Editing a nanobody against the exosome component Rrp42

The target was Rrp42 from an unclassified Micrarchaeota archaeon, possibly a single domain of it: MISMVLILDKIKAEEVKALAAKGERLDGRGFKDYRDIKVDVRPLQNPEGSAMAHFGDTKVLVGVKVDLVKPFADRPTDGVISVNCEFTPLAHPAFEPGPPKEESIELARVVDRAIRSAEVLPLAKLGENPTEDGRVLGVYVDVYPLDHNGNLTDAASLAAMCALKNTIVPKIEGDLLIRGEDGGKLPLQRQATTCSFEVVSGNIFVDATDIEEIASYGRVSIGVTDDGFLCAGQKSGAAGISRDKLLELADLALENRKFLFSKI

The starting binder was a nanobody of 119 residues: QVQLVESGGGLVQPGGSLRLSCAASGFIQKQMHGYWVRQAPGKGPEWLSHMMYQIHSWKYTDSVKGRFTISRDNAKNTLYLQMNSLKPDDTAVYYCVAGTFMAINYMYWGQGTQVTVSS

A model of the two together, with the target as the first chain:
């Protein structure tokens, strides 16, 4: 059953490659165009922040929990940021029963790297007011891909940024978080997201569908900040990317960032 | 601490119906999302359905779509699985699973209820 789905996807991926060679995409988009993007703010009531991003049929839910935690021994004045990802068991028809691990770990790393590299949430700010028992703020970002139709990276990154932006820190009195009482916003220094590109038949696709990802020879994901910096980069797949192409992608990521940030 | 207790299993003839119940205790239900999972003899767990009420997400695996309906009674803190048009292949132990978004990958499992579909 799963093998038949993969075979059909491979046939469709060959069509994508052929269209790309003619300057076309299967869904009629231009190479630089995003699918329809919608971000729902705070769809969850109980976590301190949440967001759900839609990139076409791709849906990613992110929740943010704030807690008091013991700092790491080697960084006693820093708060903690933790990004975790869990695919829901029904997120994609090709997923086998059982806990997914490698894809969720990789997606969590990409989101985490974008946040950390841009210093969206400086760890020193999270740790600057420790409790009497020596605890600091911990910020826990959970990424839940609900529907996987390609470009989970950018959907997750944008949802995570929106969730962080809309997080309400509980009031802290003594050694206690008083959940339900507004203690202010997270001390965000800037916003960050990712812009991901797939190489298909020598062309660069923005915001690839799942079929286009199958057709792709390589992926480049670039972290960008709202104030115009490049903050992270990740390349995967077999494609070598020339210096000139990488500079082109960096320019495109900077151009696209304004559109992406306008959605949150 | 959350506890989940399934009930409503039993022996039923092909084409029949059963409603499974999952009583949850020791938890604040507005954060929970619920699943039904079954495990037939000699097979791995099969995730059948989820209900994520807060985000209006209901899904079913293809093998049960159109025959099974997941639902929740918030007043009773109970999750249900209505199973219609039962087939011998539906014979399994059925588990209620509940998770909380933001509980650091923590899911609670019930002890299971046996469903046997046989003529």

Residues are numbered sequentially along each chain, without an antibody scheme. All structures and binding outcomes here came from calculation, and none was measured.

The site on the target was a face of strands, carrying L61, Y144, L146 and the acids E86, D142 and D147, flanked by loops around N46 and P89. At the start, the binder's Y35, W47 and H50 met target P89 and L90, its K59 paired with D147, and its F101 and M102, in CDR3, lay against the strands. Each mutant was made from the running best and compared with it.

The first mutant, S57Y with G99K, was predicted to improve binding. Neither original residue had a steady contact. In CDR2, Y57 packed against target L146 and hydrogen-bonded to its backbone, while in CDR3, K99 formed a salt bridge with target E86. Either longer side chain could have supplied the gain, and both were kept.

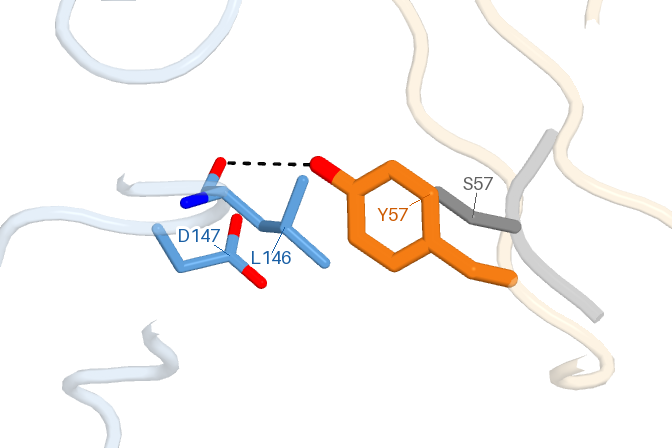
S57Y beside target L146 and D147, with the old side chain gray, the new one orange and the target's residues blue. Throughout, dashed lines are the polar contacts of just the one model drawn; the discussion ignores those that don't recur across predictions.

The combination K30G, Y35N and I55L was disfavored by the calculation. Binder Y35 had rested on target P89 and I55 on target P43 and M52, while K30 had no lasting partner. Losing a ring against proline may have mattered, but the mutant could not be placed reliably, so its contacts offered no explanation.

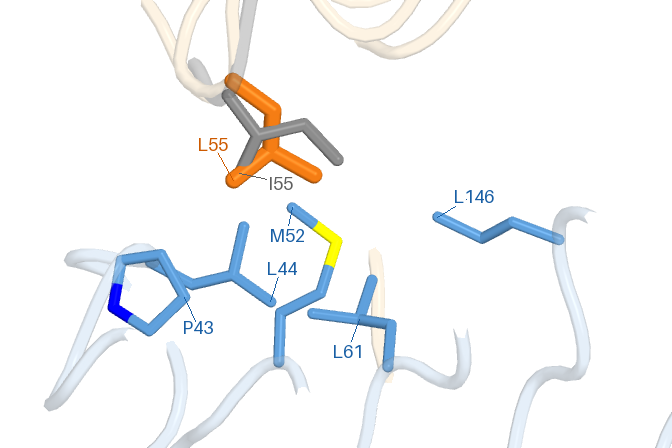
I55L near target P43, L44, M52 and L61.

K30Q with I55W was predicted to impair binding greatly. Again no dependable pose emerged. Tryptophan may have been too bulky for the spot beside target P43 and M52, although its effect could not be separated from that of the CDR1 edit.

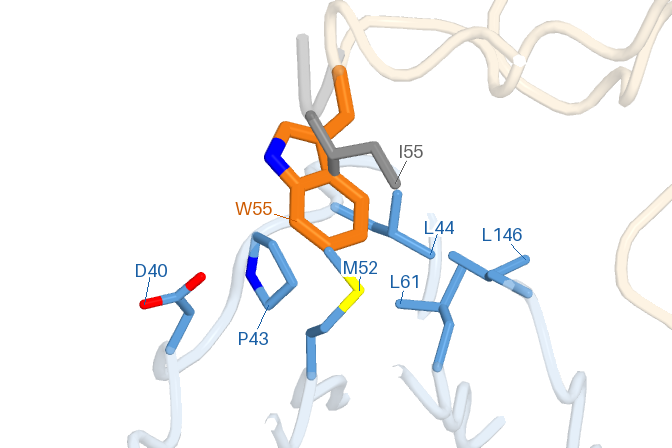
I55W near target P43, L44, M52 and L61.

The calculation favored H33F with N105G. Neither old side chain had held the target steadily. F33, in CDR1, now packed on target L146, a natural partner for a nonpolar ring, whereas G105, in CDR3, only grazed target E86. Binder M32 also gained contact with target Y144. The pair entered the running best.

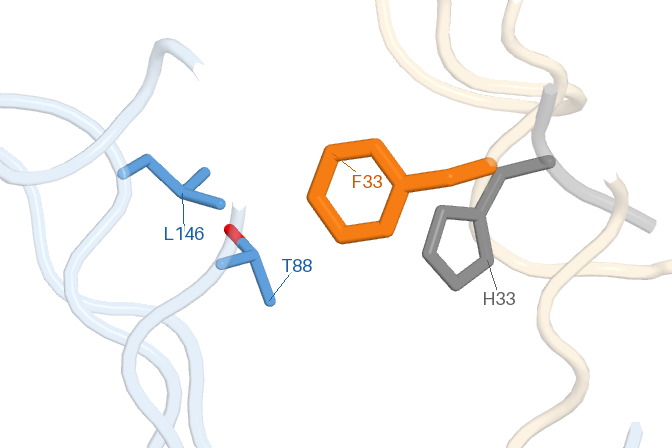
H33F beside target T88 and L146.

Three CDR3 edits, A103E, I104R and M107Y, were together predicted to improve binding. I104 had merely brushed target E86, but R104 formed a salt bridge with D142, hydrogen-bonded to S82 and packed on N84. A long, positive side chain plausibly suited this polar, acidic patch. Y107 lay on target P89 as methionine had, and position 103 stayed unengaged. All three were carried forward.

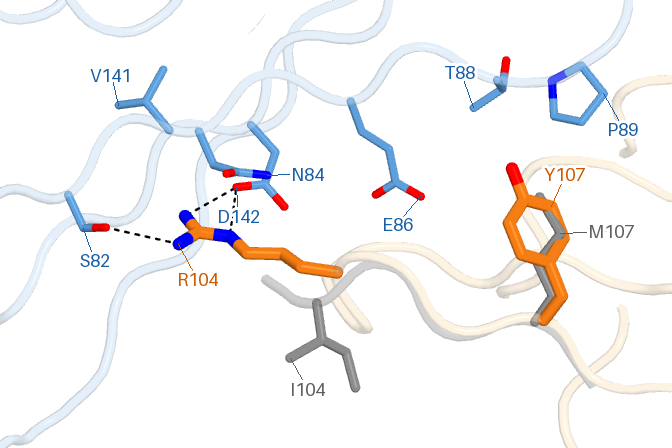
I104R and M107Y with target S82, N84, E86, P89 and D142.

The mutant carrying Q31D, M102L and Y106L was disfavored by the calculation. Unlike the glutamine, D31 engaged the target, touching L44 and N46 and hydrogen-bonding to the backbone of Q45 and N46. However, L102 lost methionine's packing on target K65, Y140 and D142, and binder Q54 lost its hold on L44 and Q45. Position 106 had no steady contact in either form. The new bonds may simply have displaced existing ones.

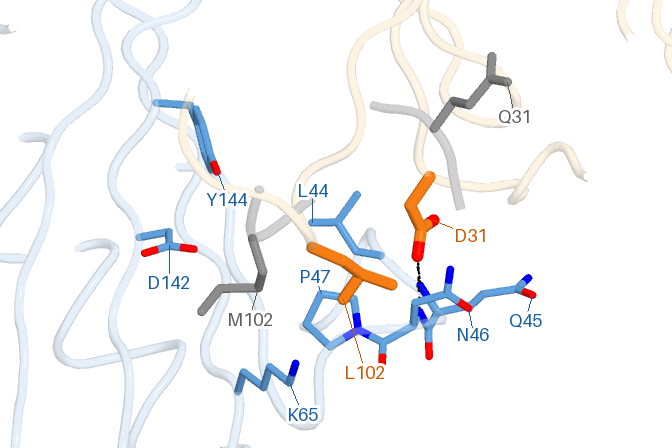
M102L and Q31D with target L44, Q45, N46, K65 and D142.

Y35M with G105I was predicted to impair binding. M35 gave up tyrosine's packing on target P89, and I105 lost the hydrogen bond from the glycine backbone to target E86. A flat ring may have fitted the proline better, or a branched side chain may have disturbed CDR3 where glycine had let it approach.

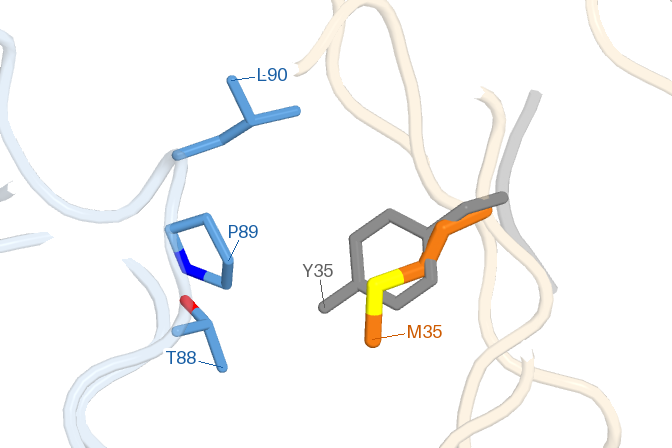
Y35M beside target T88, P89 and L90.

The calculation strongly disfavored F33P with Y107F. Binder F33 had packed on target L146 and Y107 on P89, and neither replacement kept a steady contact. Proline, which removes the aromatic ring and constrains the backbone, seemed the more disruptive change, but loss of the tyrosine hydroxyl could also have contributed.

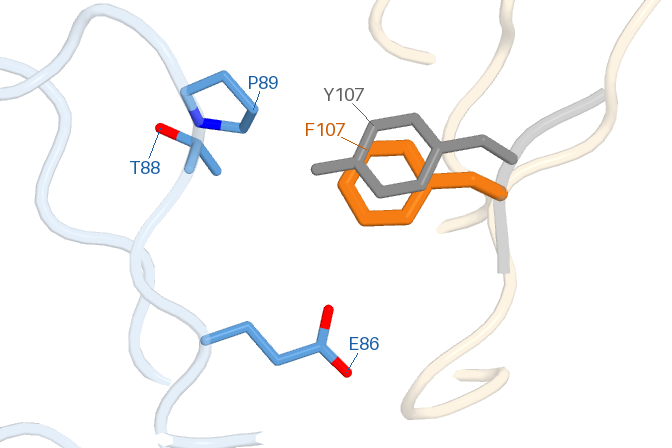
Y107F beside target E86, T88 and P89.

Two CDR2 edits, H50L and I55V, were favored by the calculation. L50 packed on target L90 as histidine had, now matching one nonpolar side chain with another. The smaller V55 touched target M52 in place of isoleucine's P43, L44 and L61. Binder Y35 also gained a hydrogen bond to the backbone of target P89. This mutant became the running best.

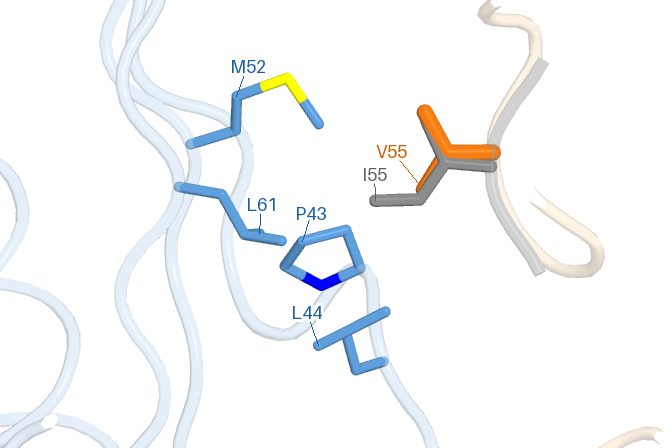
I55V near target P43, L44, M52 and L61.

The reversion L50H, made alone, was predicted to impair binding. Histidine still touched target L90, but binder Y35 lost its hydrogen bond to P89 and F33 lost contact with T88, despite new contacts from Y57 to D147. This isolated a preference for leucine, which probably seated the binder better against that hydrophobic loop.

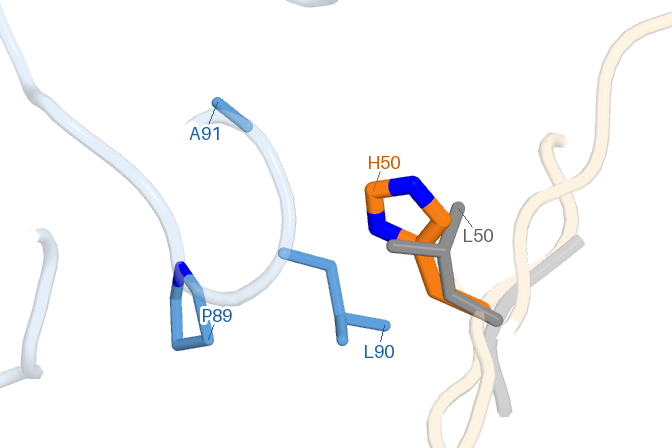
L50H beside target P89, L90 and A91.

M102L on its own left predicted binding essentially unchanged. Both side chains packed on target K65, so in this setting either seemed adequate. The running best retained methionine.

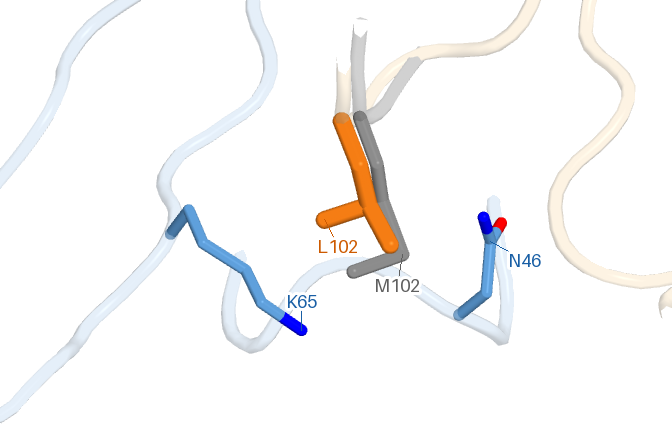
M102L near target N46 and K65.

F33N with Y57G was predicted to weaken binding severely, and the mutant had no trustworthy pose. Binder F33 had packed on target T88 and L146, while Y57 had both packed on L146 and bonded to its backbone. Removing both rings presumably stripped much of the cover from that leucine, though their separate shares remained unknown.

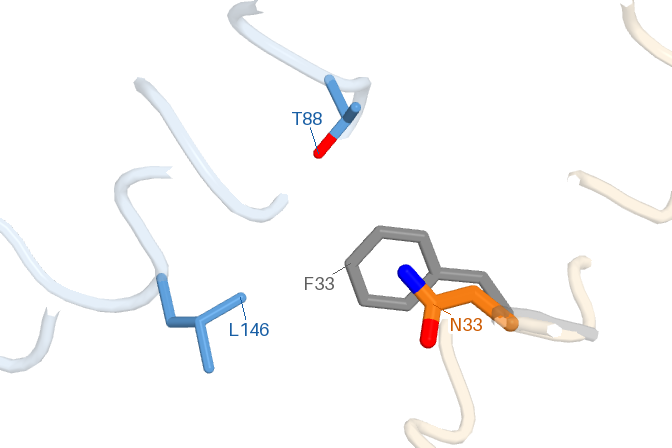
F33N near target T88 and L146, with the mutant laid onto the earlier design's pose.

The single CDR1 edit I28S was favored by the calculation, although neither residue steadily touched the target. Nearby, binder Q29 and the backbone of K30 engaged target N46, and farther off L50 reached A91, while R104 lost its hydrogen bond to S82 and its packing on D142. The effect was probably indirect, perhaps through the shape of CDR1. The serine was kept.

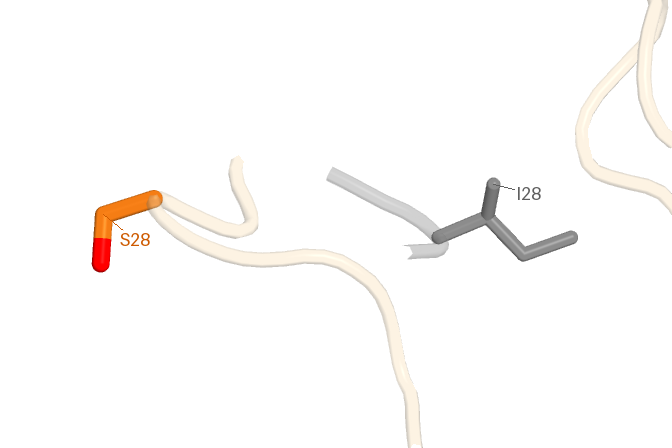
I28S, with the old binder laid onto the new pose and no target residue near enough to draw.

F33L with E103R was predicted to impair binding. L33 kept contact with target T88 but no longer reached L146. Where E103 had skimmed target E86, R103 hydrogen-bonded to D142 through its backbone, without forming a salt bridge. Binder Q29 and K30 also let go of target N46. As with the proline and asparagine mutants, losing F33 was a plausible cause, but it was not isolated.

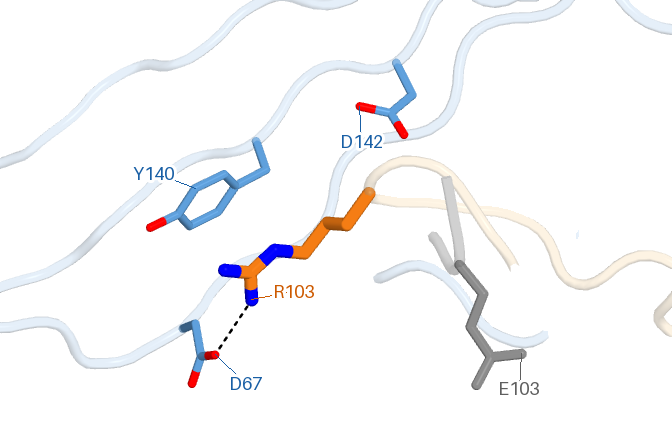
E103R near target D67, Y140 and D142, with the old binder laid onto the new pose.

Q31D with M102L was disfavored by the calculation. The previously unengaged position 31 again bonded to the backbone of target Q45 and N46, while binder Q29 and K30 lost N46. L102 only grazed target K65, whereas M102 had packed on K65, Y140 and D142 and bonded through its backbone to Y144. Since M102L alone had been neutral in an earlier background, the aspartate or the combination was the likelier cause.

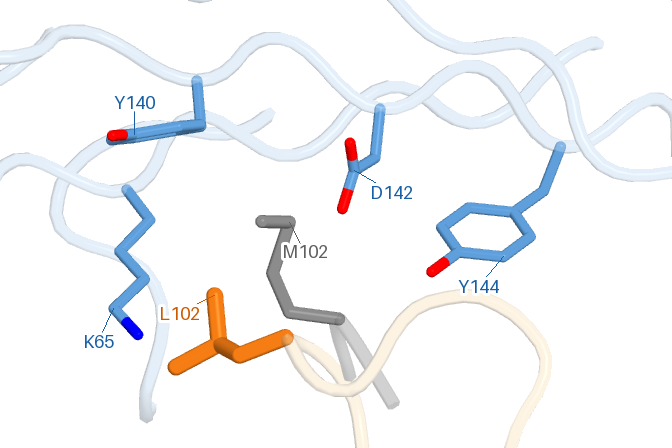
M102L beside target K65, Y140, D142 and Y144.

The best design overall carried I28S, H33F, H50L, I55V, S57Y, G99K, A103E, I104R, N105G and M107Y. It was predicted to bind far better than the start, with a confidently modelled interface: QVQLVESGGGLVQPGGSLRLSCAASGFSQKQMFGYWVRQAPGKGPEWLSLMMYQVHYWKYTDSVKGRFTISRDNAKNTLYLQMNSLKPDDTAVYYCVAKTFMERGYYYWGQGTQVTVSS

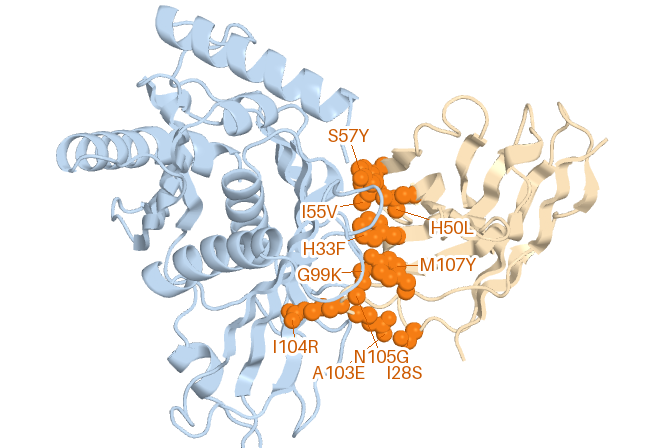
The final complex, with the target pale blue, the binder pale orange and side chains that differ from the start as orange spheres.

For this target, the predictions favor nonpolar cover with positive charges beside it. Aromatic side chains at binder positions 33 and 57 cover target L146, while Y35, W47 and Y107 meet P89 and leucine at 50 meets L90. Binder K59, K99 and R104 pair with target D147, E86 and D142, respectively, and F101 and M102 lie across the strands around K65 and Y144. Small residues appear to suit binder positions 28, 55 and 105. Of these preferences, only L50 and S28 were isolated by single edits.

The predictions disfavor histidine at binder position 50 and, within combined edits, loss of the rings at 33, 35 or 57, tryptophan at 55, isoleucine at 105 and aspartate at 31, whose new hydrogen bonds came with losses elsewhere.